# Designing a minibinder against NAD kinase

The target was NAD kinase.

Target sequence: MEKSEKLKNNDLNRKNKVEKVRIVKSGYGNENLLKDFYDYLKEKNIQEVFGVEEADLIISLGGDGTMLIAAKEAITGNIPVLAVNMGSLGYLAEVKPQNAVKMLEDYENGNYKIEERAFLEVKYEDNIFYALNELVITKGGHEAHLIQVEVYSNDIFVNKYRADGIIVATPTGSTAYSLSAGGSIVHPGLNALSITPLAPQSLTARPIIVDGCEVLSFKATSRDEAVHLNIDGNQWFQIQQNDLVSARLSKKKIRIVKPMDSDYYSILRQKLKWGDSVL

Starting binder sequence: KIITVLDLVGLSDEEIADEMEEFFGDDFDRYRRRRRRGDDDDDDSSFGRFFFRQMDRFFDNLDDLRN

All structures here were computed, and the effect of each mutation was inferred from the predicted interface rather than measured.

## The binder's strand and fourth helix

Trial 1 introduced I3T/D26T/F58Y. The binder's strand residue Ile3 had a backbone hydrogen bond to target Trp236, Asp26 grazed target His142, and Phe58, in the fourth helix, lay against target Asn234 and Trp236. The combination was predicted to be very harmful. It yielded no reliable binding arrangement, so the cause could not be traced.

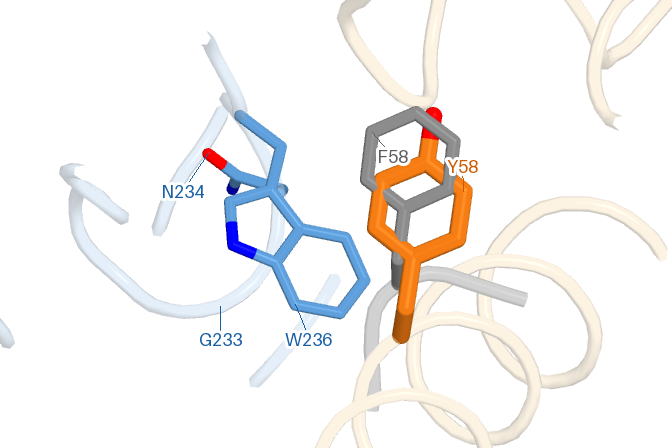
F58Y beside target Gly233, Asn234 and Trp236, with the old side chain gray, the new one orange and the target's residues blue. The close-ups each come from a single predicted structure, whose polar contacts are dashed; only those that persist from model to model count as bonds in the text.

Trial 2 made F50Y in the same helix, where the binder's Phe50 rested against target Asp164, Leu198 and Ala199. It was predicted to be harmless but was not kept. Tyrosine preserved those contacts and added packing and a backbone hydrogen bond with target Tyr177, suggesting room for a hydroxyl without a need for one.

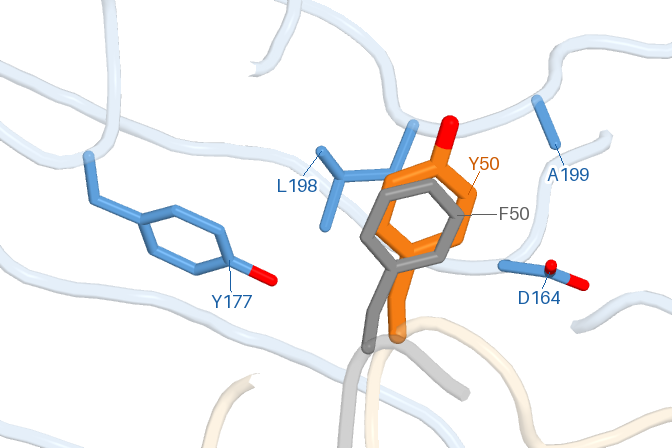
F50Y among target Asp164, Tyr177, Leu198 and Ala199.

Trial 3 combined I3V/T4D/V5D. The binder's Ile3 and Val5 paired through their backbones with target Trp236 and Asn234, while Thr4 touched target Gln235. This variant underperformed badly in silico. The pairing survived and Asp4 hydrogen-bonded to Gln235, but binder Asn61 lost hold of Asn234. Neighboring negative charges may have been costly to shield from water.

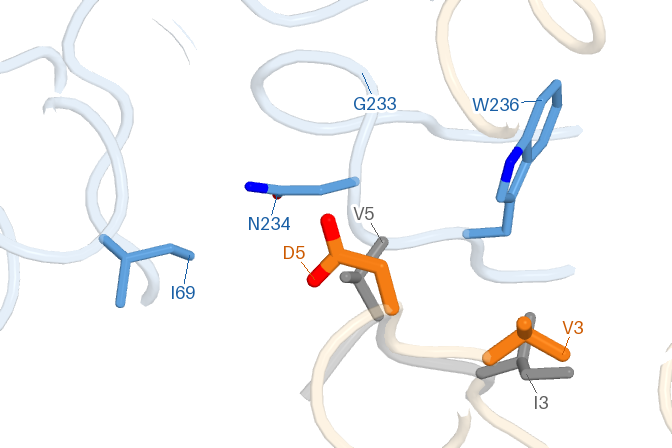
I3V and V5D near target Ile69, Asn234 and Trp236.

## Around target Thr66 and Glu134

Trial 4 brought in L11A/D18A/D64E. The binder's Leu11 and Asp18 had no lasting contact with the target, whereas its Asp64, late in the fourth helix, hydrogen-bonded to target Thr66. Performance in silico was about the same, and the working design stayed. The longer glutamate also reached target Gly27, Gly63 and Gly65, but binder Asn61 and Leu65 lost contacts, perhaps cancelling the gain.

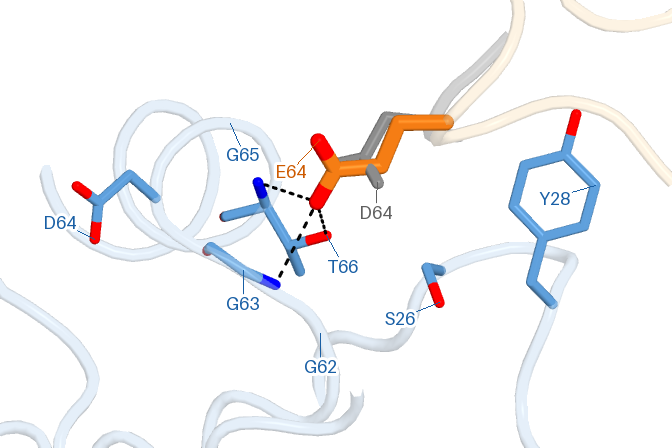
D64E near target Gly63, Gly65 and Thr66.

In trial 5, R57Y replaced a fourth-helix arginine that formed a salt bridge with target Glu134 and leaned on target Tyr177. The result was a poorer predicted binder. Tyrosine still met Tyr177 but, being uncharged, could not supply the salt bridge, which probably mattered in this setting.

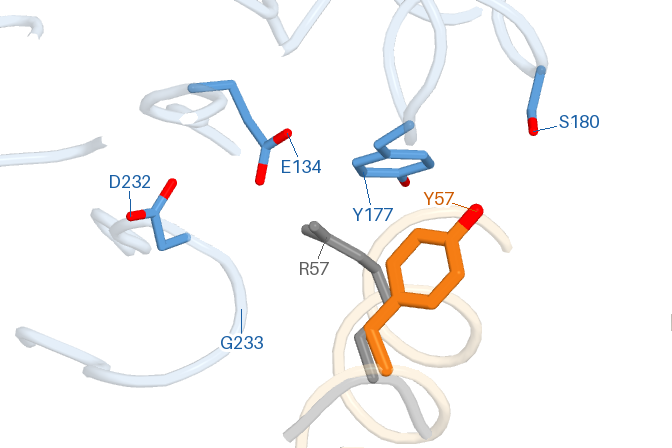
R57Y near target Glu134, Tyr177 and Asp232.

Trial 6 tested I2V/R30G/D64E. The binder's Ile2 touched target Phe129 and Phe237, Arg30 in the third helix engaged target Gly141 and His142, and Asp64 held target Thr66. The set was predicted to be harmless, though it was not adopted. Val2 retained only Phe237, Gly30 made no lasting contact, and Glu64 again reached further. The lost contacts were apparently minor or compensated.

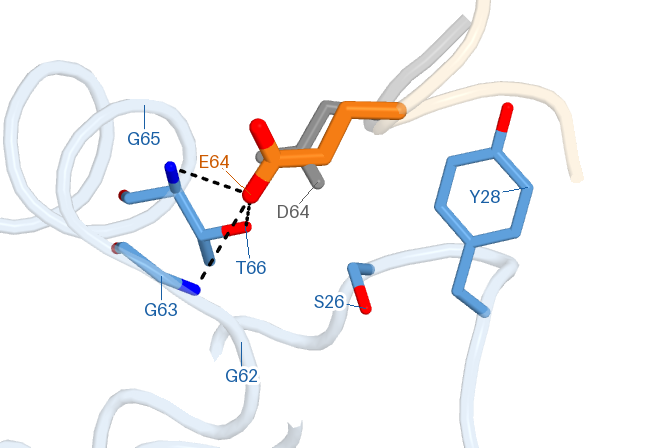
D64E beside target Tyr28, Gly63, Gly65 and Thr66.

Trial 7 took D64E alone, lengthening the binder side chain bonded to target Thr66. It made no clear difference in silico and was set aside. The trade seen in trial 4 recurred, suggesting that either acidic residue suited this glycine-rich site, where backbone NH groups can bind a carboxylate.

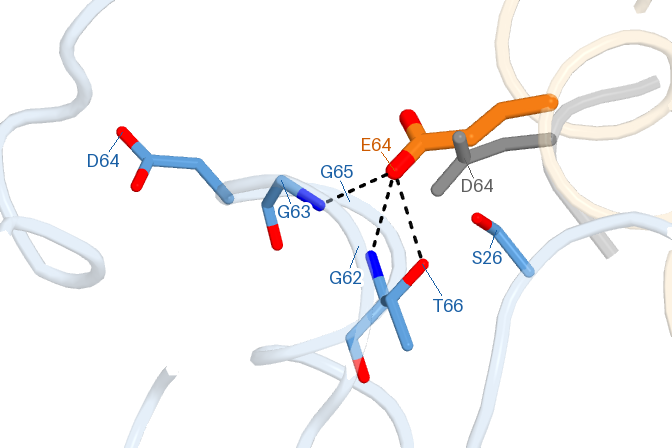
D64E against target Gly62, Gly63, Gly65 and Thr66.

## The face around target Trp236

Trial 8 made F24M/D26E/D27Y. The binder's Phe24, in the second helix, sat against target His228 and Trp236. In the third helix, Asp26 brushed target His142 and Asp27 hydrogen-bonded to target Gly141 and His142. These mutations were predicted to be harmful together. Met24 lost His228, Glu26 made no lasting contact, and Tyr27 touched the loop without hydrogen bonds. Losing either the ring or the polar grip could have been responsible.

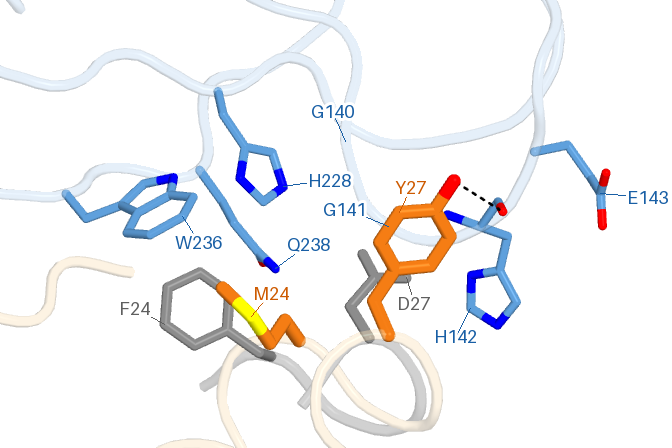
D27Y and F24M near target Gly141, His142, His228 and Trp236.

Trial 9 altered the fourth helix with F51L/R53W/F58W. The binder's Phe51 lay among target Gly140, Gly141, His228 and Trp236, Arg53 skimmed target Tyr177, and Phe58 covered target Asn234 and Trp236. The variant underperformed in silico. Trp53 settled against Tyr177, but Leu51 retained only Trp236 and Trp58 only Asn234. The original phenylalanines may have fitted this surface more closely.

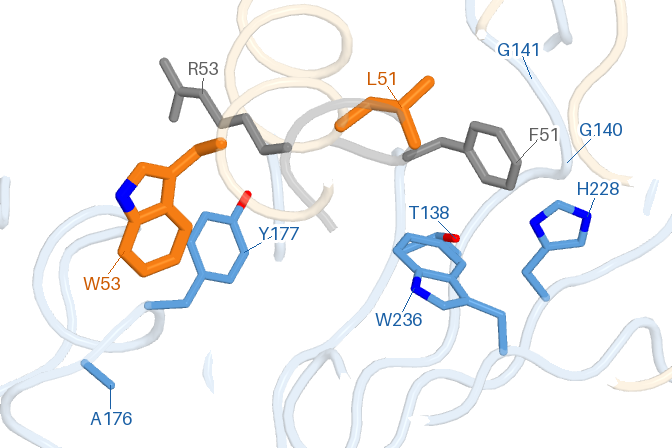
F51L and R53W near target Gly141, Tyr177, His228 and Trp236.

Trial 10 applied Q54V/M55E/F58G to the same helix. Each original residue touched target Trp236, and binder Gln54 also hydrogen-bonded to target Asn230. A far poorer predicted binder resulted, with no dependable placement on the target. Removing a ring and putting a charge beside the tryptophan plausibly spoiled the nonpolar packing, and glycine and valine also favor helices less.

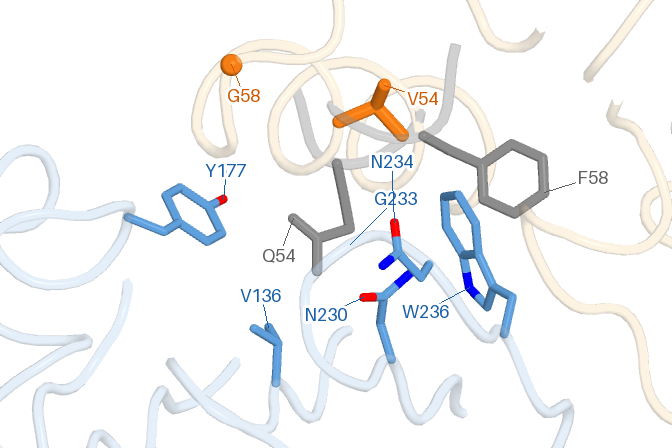
Q54V and F58G, with the variant laid onto the earlier design's pose, near target Asn230, Asn234 and Trp236.

Trial 11 combined I3K/T4H/F23Y. The binder's Ile3 and Thr4 ran alongside target Trp236 and Gln235, while Phe23, in the second helix, lay across target Trp236, Phe237 and Gln238. The set was predicted to be severely harmful. The complex could not be modelled with confidence, leaving no contacts to explain why.

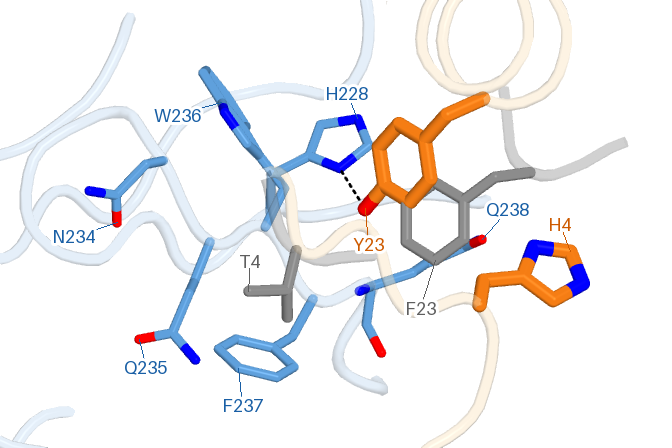
F23Y and T4H near target Gln235, Trp236, Phe237 and Gln238.

Trial 12 introduced V5A/F23L/R57T. The binder's Val5 rested on target Asn234, Phe23 spanned target Trp236 to Gln238, and Arg57 paired with target Glu134. In silico, this design fell far below the working design. Ala5 kept only its backbone bond, Leu23 hardly reached the target, and Thr57 hydrogen-bonded to target Tyr177 but lacked the salt bridge. Smaller side chains probably loosened the fit, though their separate effects were unknown.

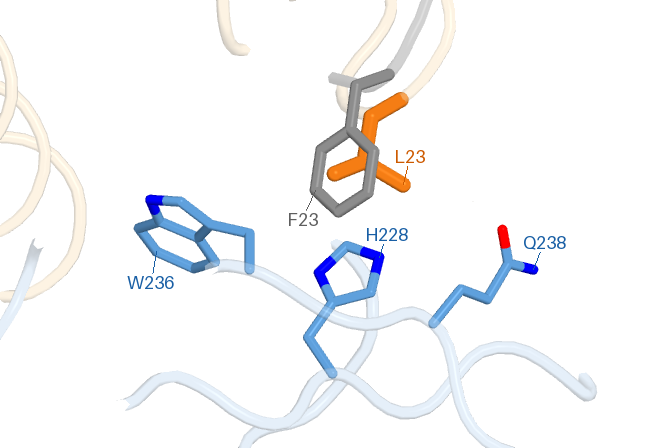
F23L, with the old binder laid onto the new pose, near target His228, Trp236 and Gln238.

## Target Gln235 and the patch near Tyr177

Trial 13 made T4N, where the binder's strand touched target Gln235. The mutation was predicted to be helpful, and the variant became the working design. Asn4 touched the same residue, so its own contacts did not explain the gain. Elsewhere, binder Phe23 reached target His228, Phe47 shifted from target Ala144 to Lys139, and Asp27 traded some hydrogen bonding for packing against target His142. The binder may have settled slightly differently.

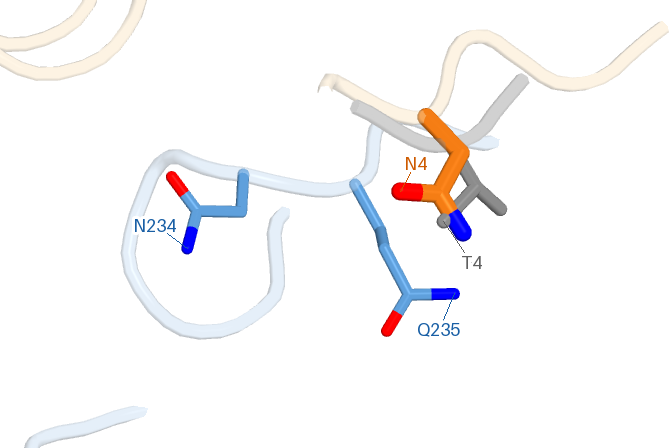
T4N beside target Asn234 and Gln235.

Trial 14 added R32L/F50Y/R57Y. The binder's Arg32, in the third helix, had no lasting target contact. Phe50 now sat among target Val136, Thr138, Tyr177, Leu198 and Trp236, and Arg57 bonded to target Glu134 and Asp232. The combination was predicted to be harmless and was not carried forward. Leu32 stayed out of contact, Tyr50 lost Trp236, and Tyr57 lay against target Gly233. Unlike in trial 5, the salt bridge seemed expendable.

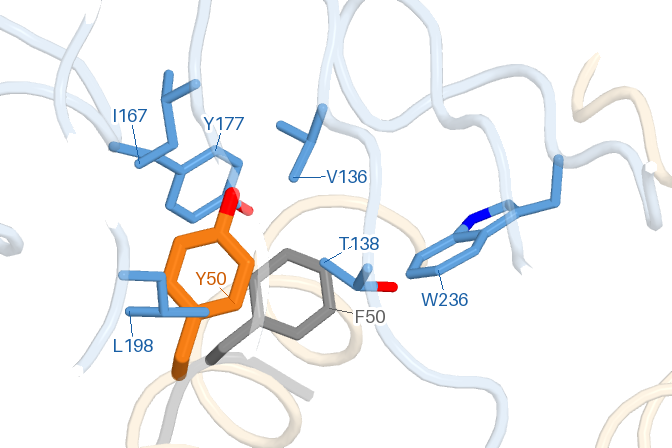
F50Y among target Val136, Thr138, Tyr177, Leu198 and Trp236.

Trial 15 tried I2T/F50Y/R57Y, with binder Ile2 now touching only target Phe237, and Phe50 and Arg57 starting as in trial 14. This variant outperformed the working design in silico and replaced it. Thr2 kept Phe237 and Tyr57 again met target Gly233, while Tyr50 retained target Trp236 and hydrogen-bonded to target Asn230. A ring that both packed and found a polar partner may have helped. However, trials 14 and 15 differed at binder positions 2 and 32, and no single mutation could take the credit.

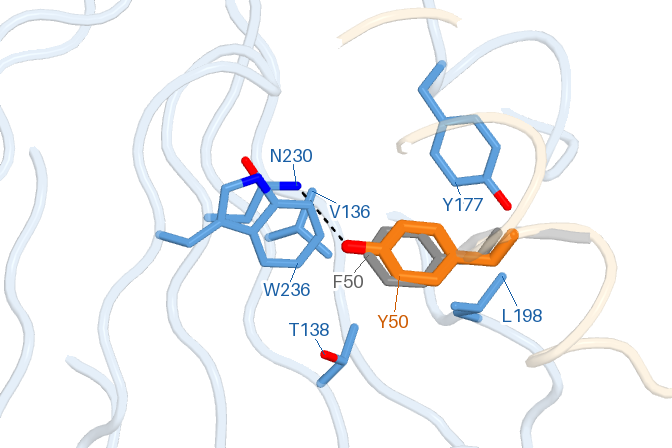
F50Y near target Tyr177, Leu198, Asn230 and Trp236.

## The binder's loop and tail

Trial 16 made S45T in the loop before the fourth helix, where binder Ser45 hydrogen-bonded to target His142. It gave a poorer predicted binder. Thr45 lost that bond, and binder Tyr50 lost target Asn230 and Trp236. Threonine's branching methyl group may have disturbed the loop and the helix after it.

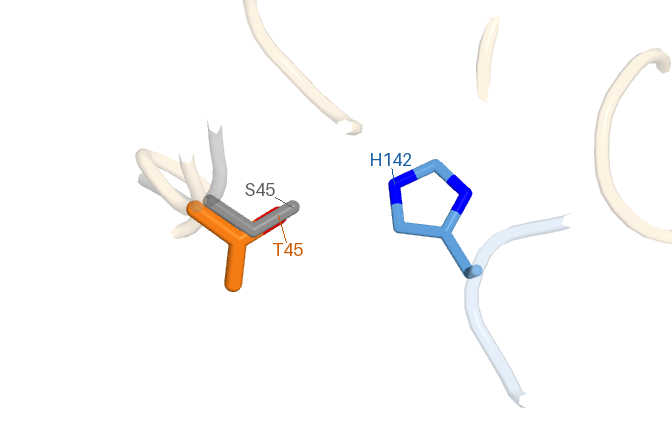
S45T near target His142.

Trial 17 combined S45Q/Y57H/N67Q. The binder's Ser45 held target His142, Tyr57 rested on target Gly233, and the terminal Asn67 grazed target Gly27 and Tyr28. The variant underperformed in silico. Gln67 gained a backbone bond to Tyr28, but Gln45 lost His142 and His57 only skimmed the target. As in trial 16, replacing the small serine may have contributed.

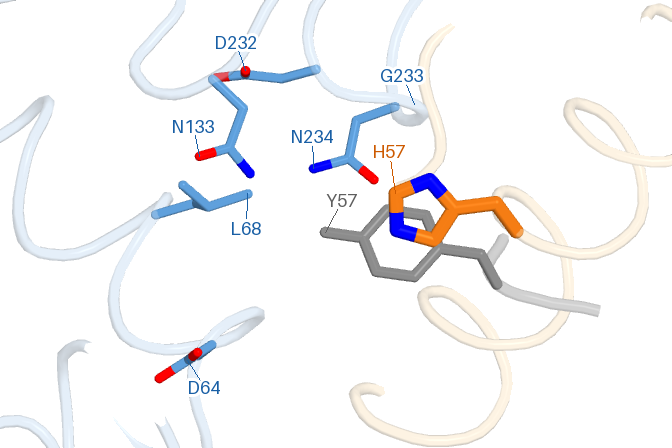
Y57H near target Asp232, Gly233 and Asn234.

## What this target wants from a binder

The best design came from trial 15. It carried I2T/T4N/F50Y/R57Y and was a better predicted binder than the start, with a confidently modelled interface.

Final binder sequence: KTINVLDLVGLSDEEIADEMEEFFGDDFDRYRRRRRRGDDDDDDSSFGRYFFRQMDYFFDNLDDLRN

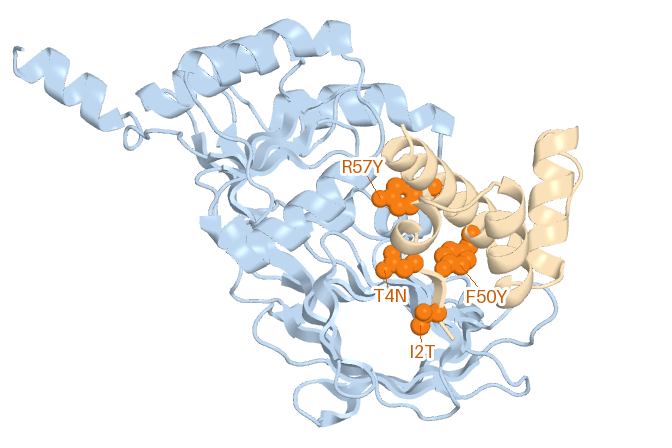
The whole final complex, with the target pale blue, the binder pale orange and the side chains that differ from the start as orange spheres.

The predictions favored a binder whose first residues paired by backbone with the target strand from Asn234 to Gln238, with Ile3, Asn4 and Val5 along that edge. They also favored enclosing target Trp236 with binder Phe23, Phe24, Gln54, Met55 and Phe58. Variants that changed these residues or Phe51 all fared worse, although always with several mutations at once.

At binder position 50, an aromatic ring suited the patch near target Tyr177 and Leu198, and tyrosine could also reach Asn230. Position 57 depended on context: arginine was preferred at first, while tyrosine worked alongside Asn4 and Tyr50. Around the edges, the predictions favored serine at 45 for target His142 and accepted either acidic residue at 64 for target Thr66.

They argued against enlarging Ser45 and, less directly, against adding charges along the paired strand or shrinking the side chains around Trp236. Extra contacts alone, as Glu64 showed, did not ensure better predicted binding.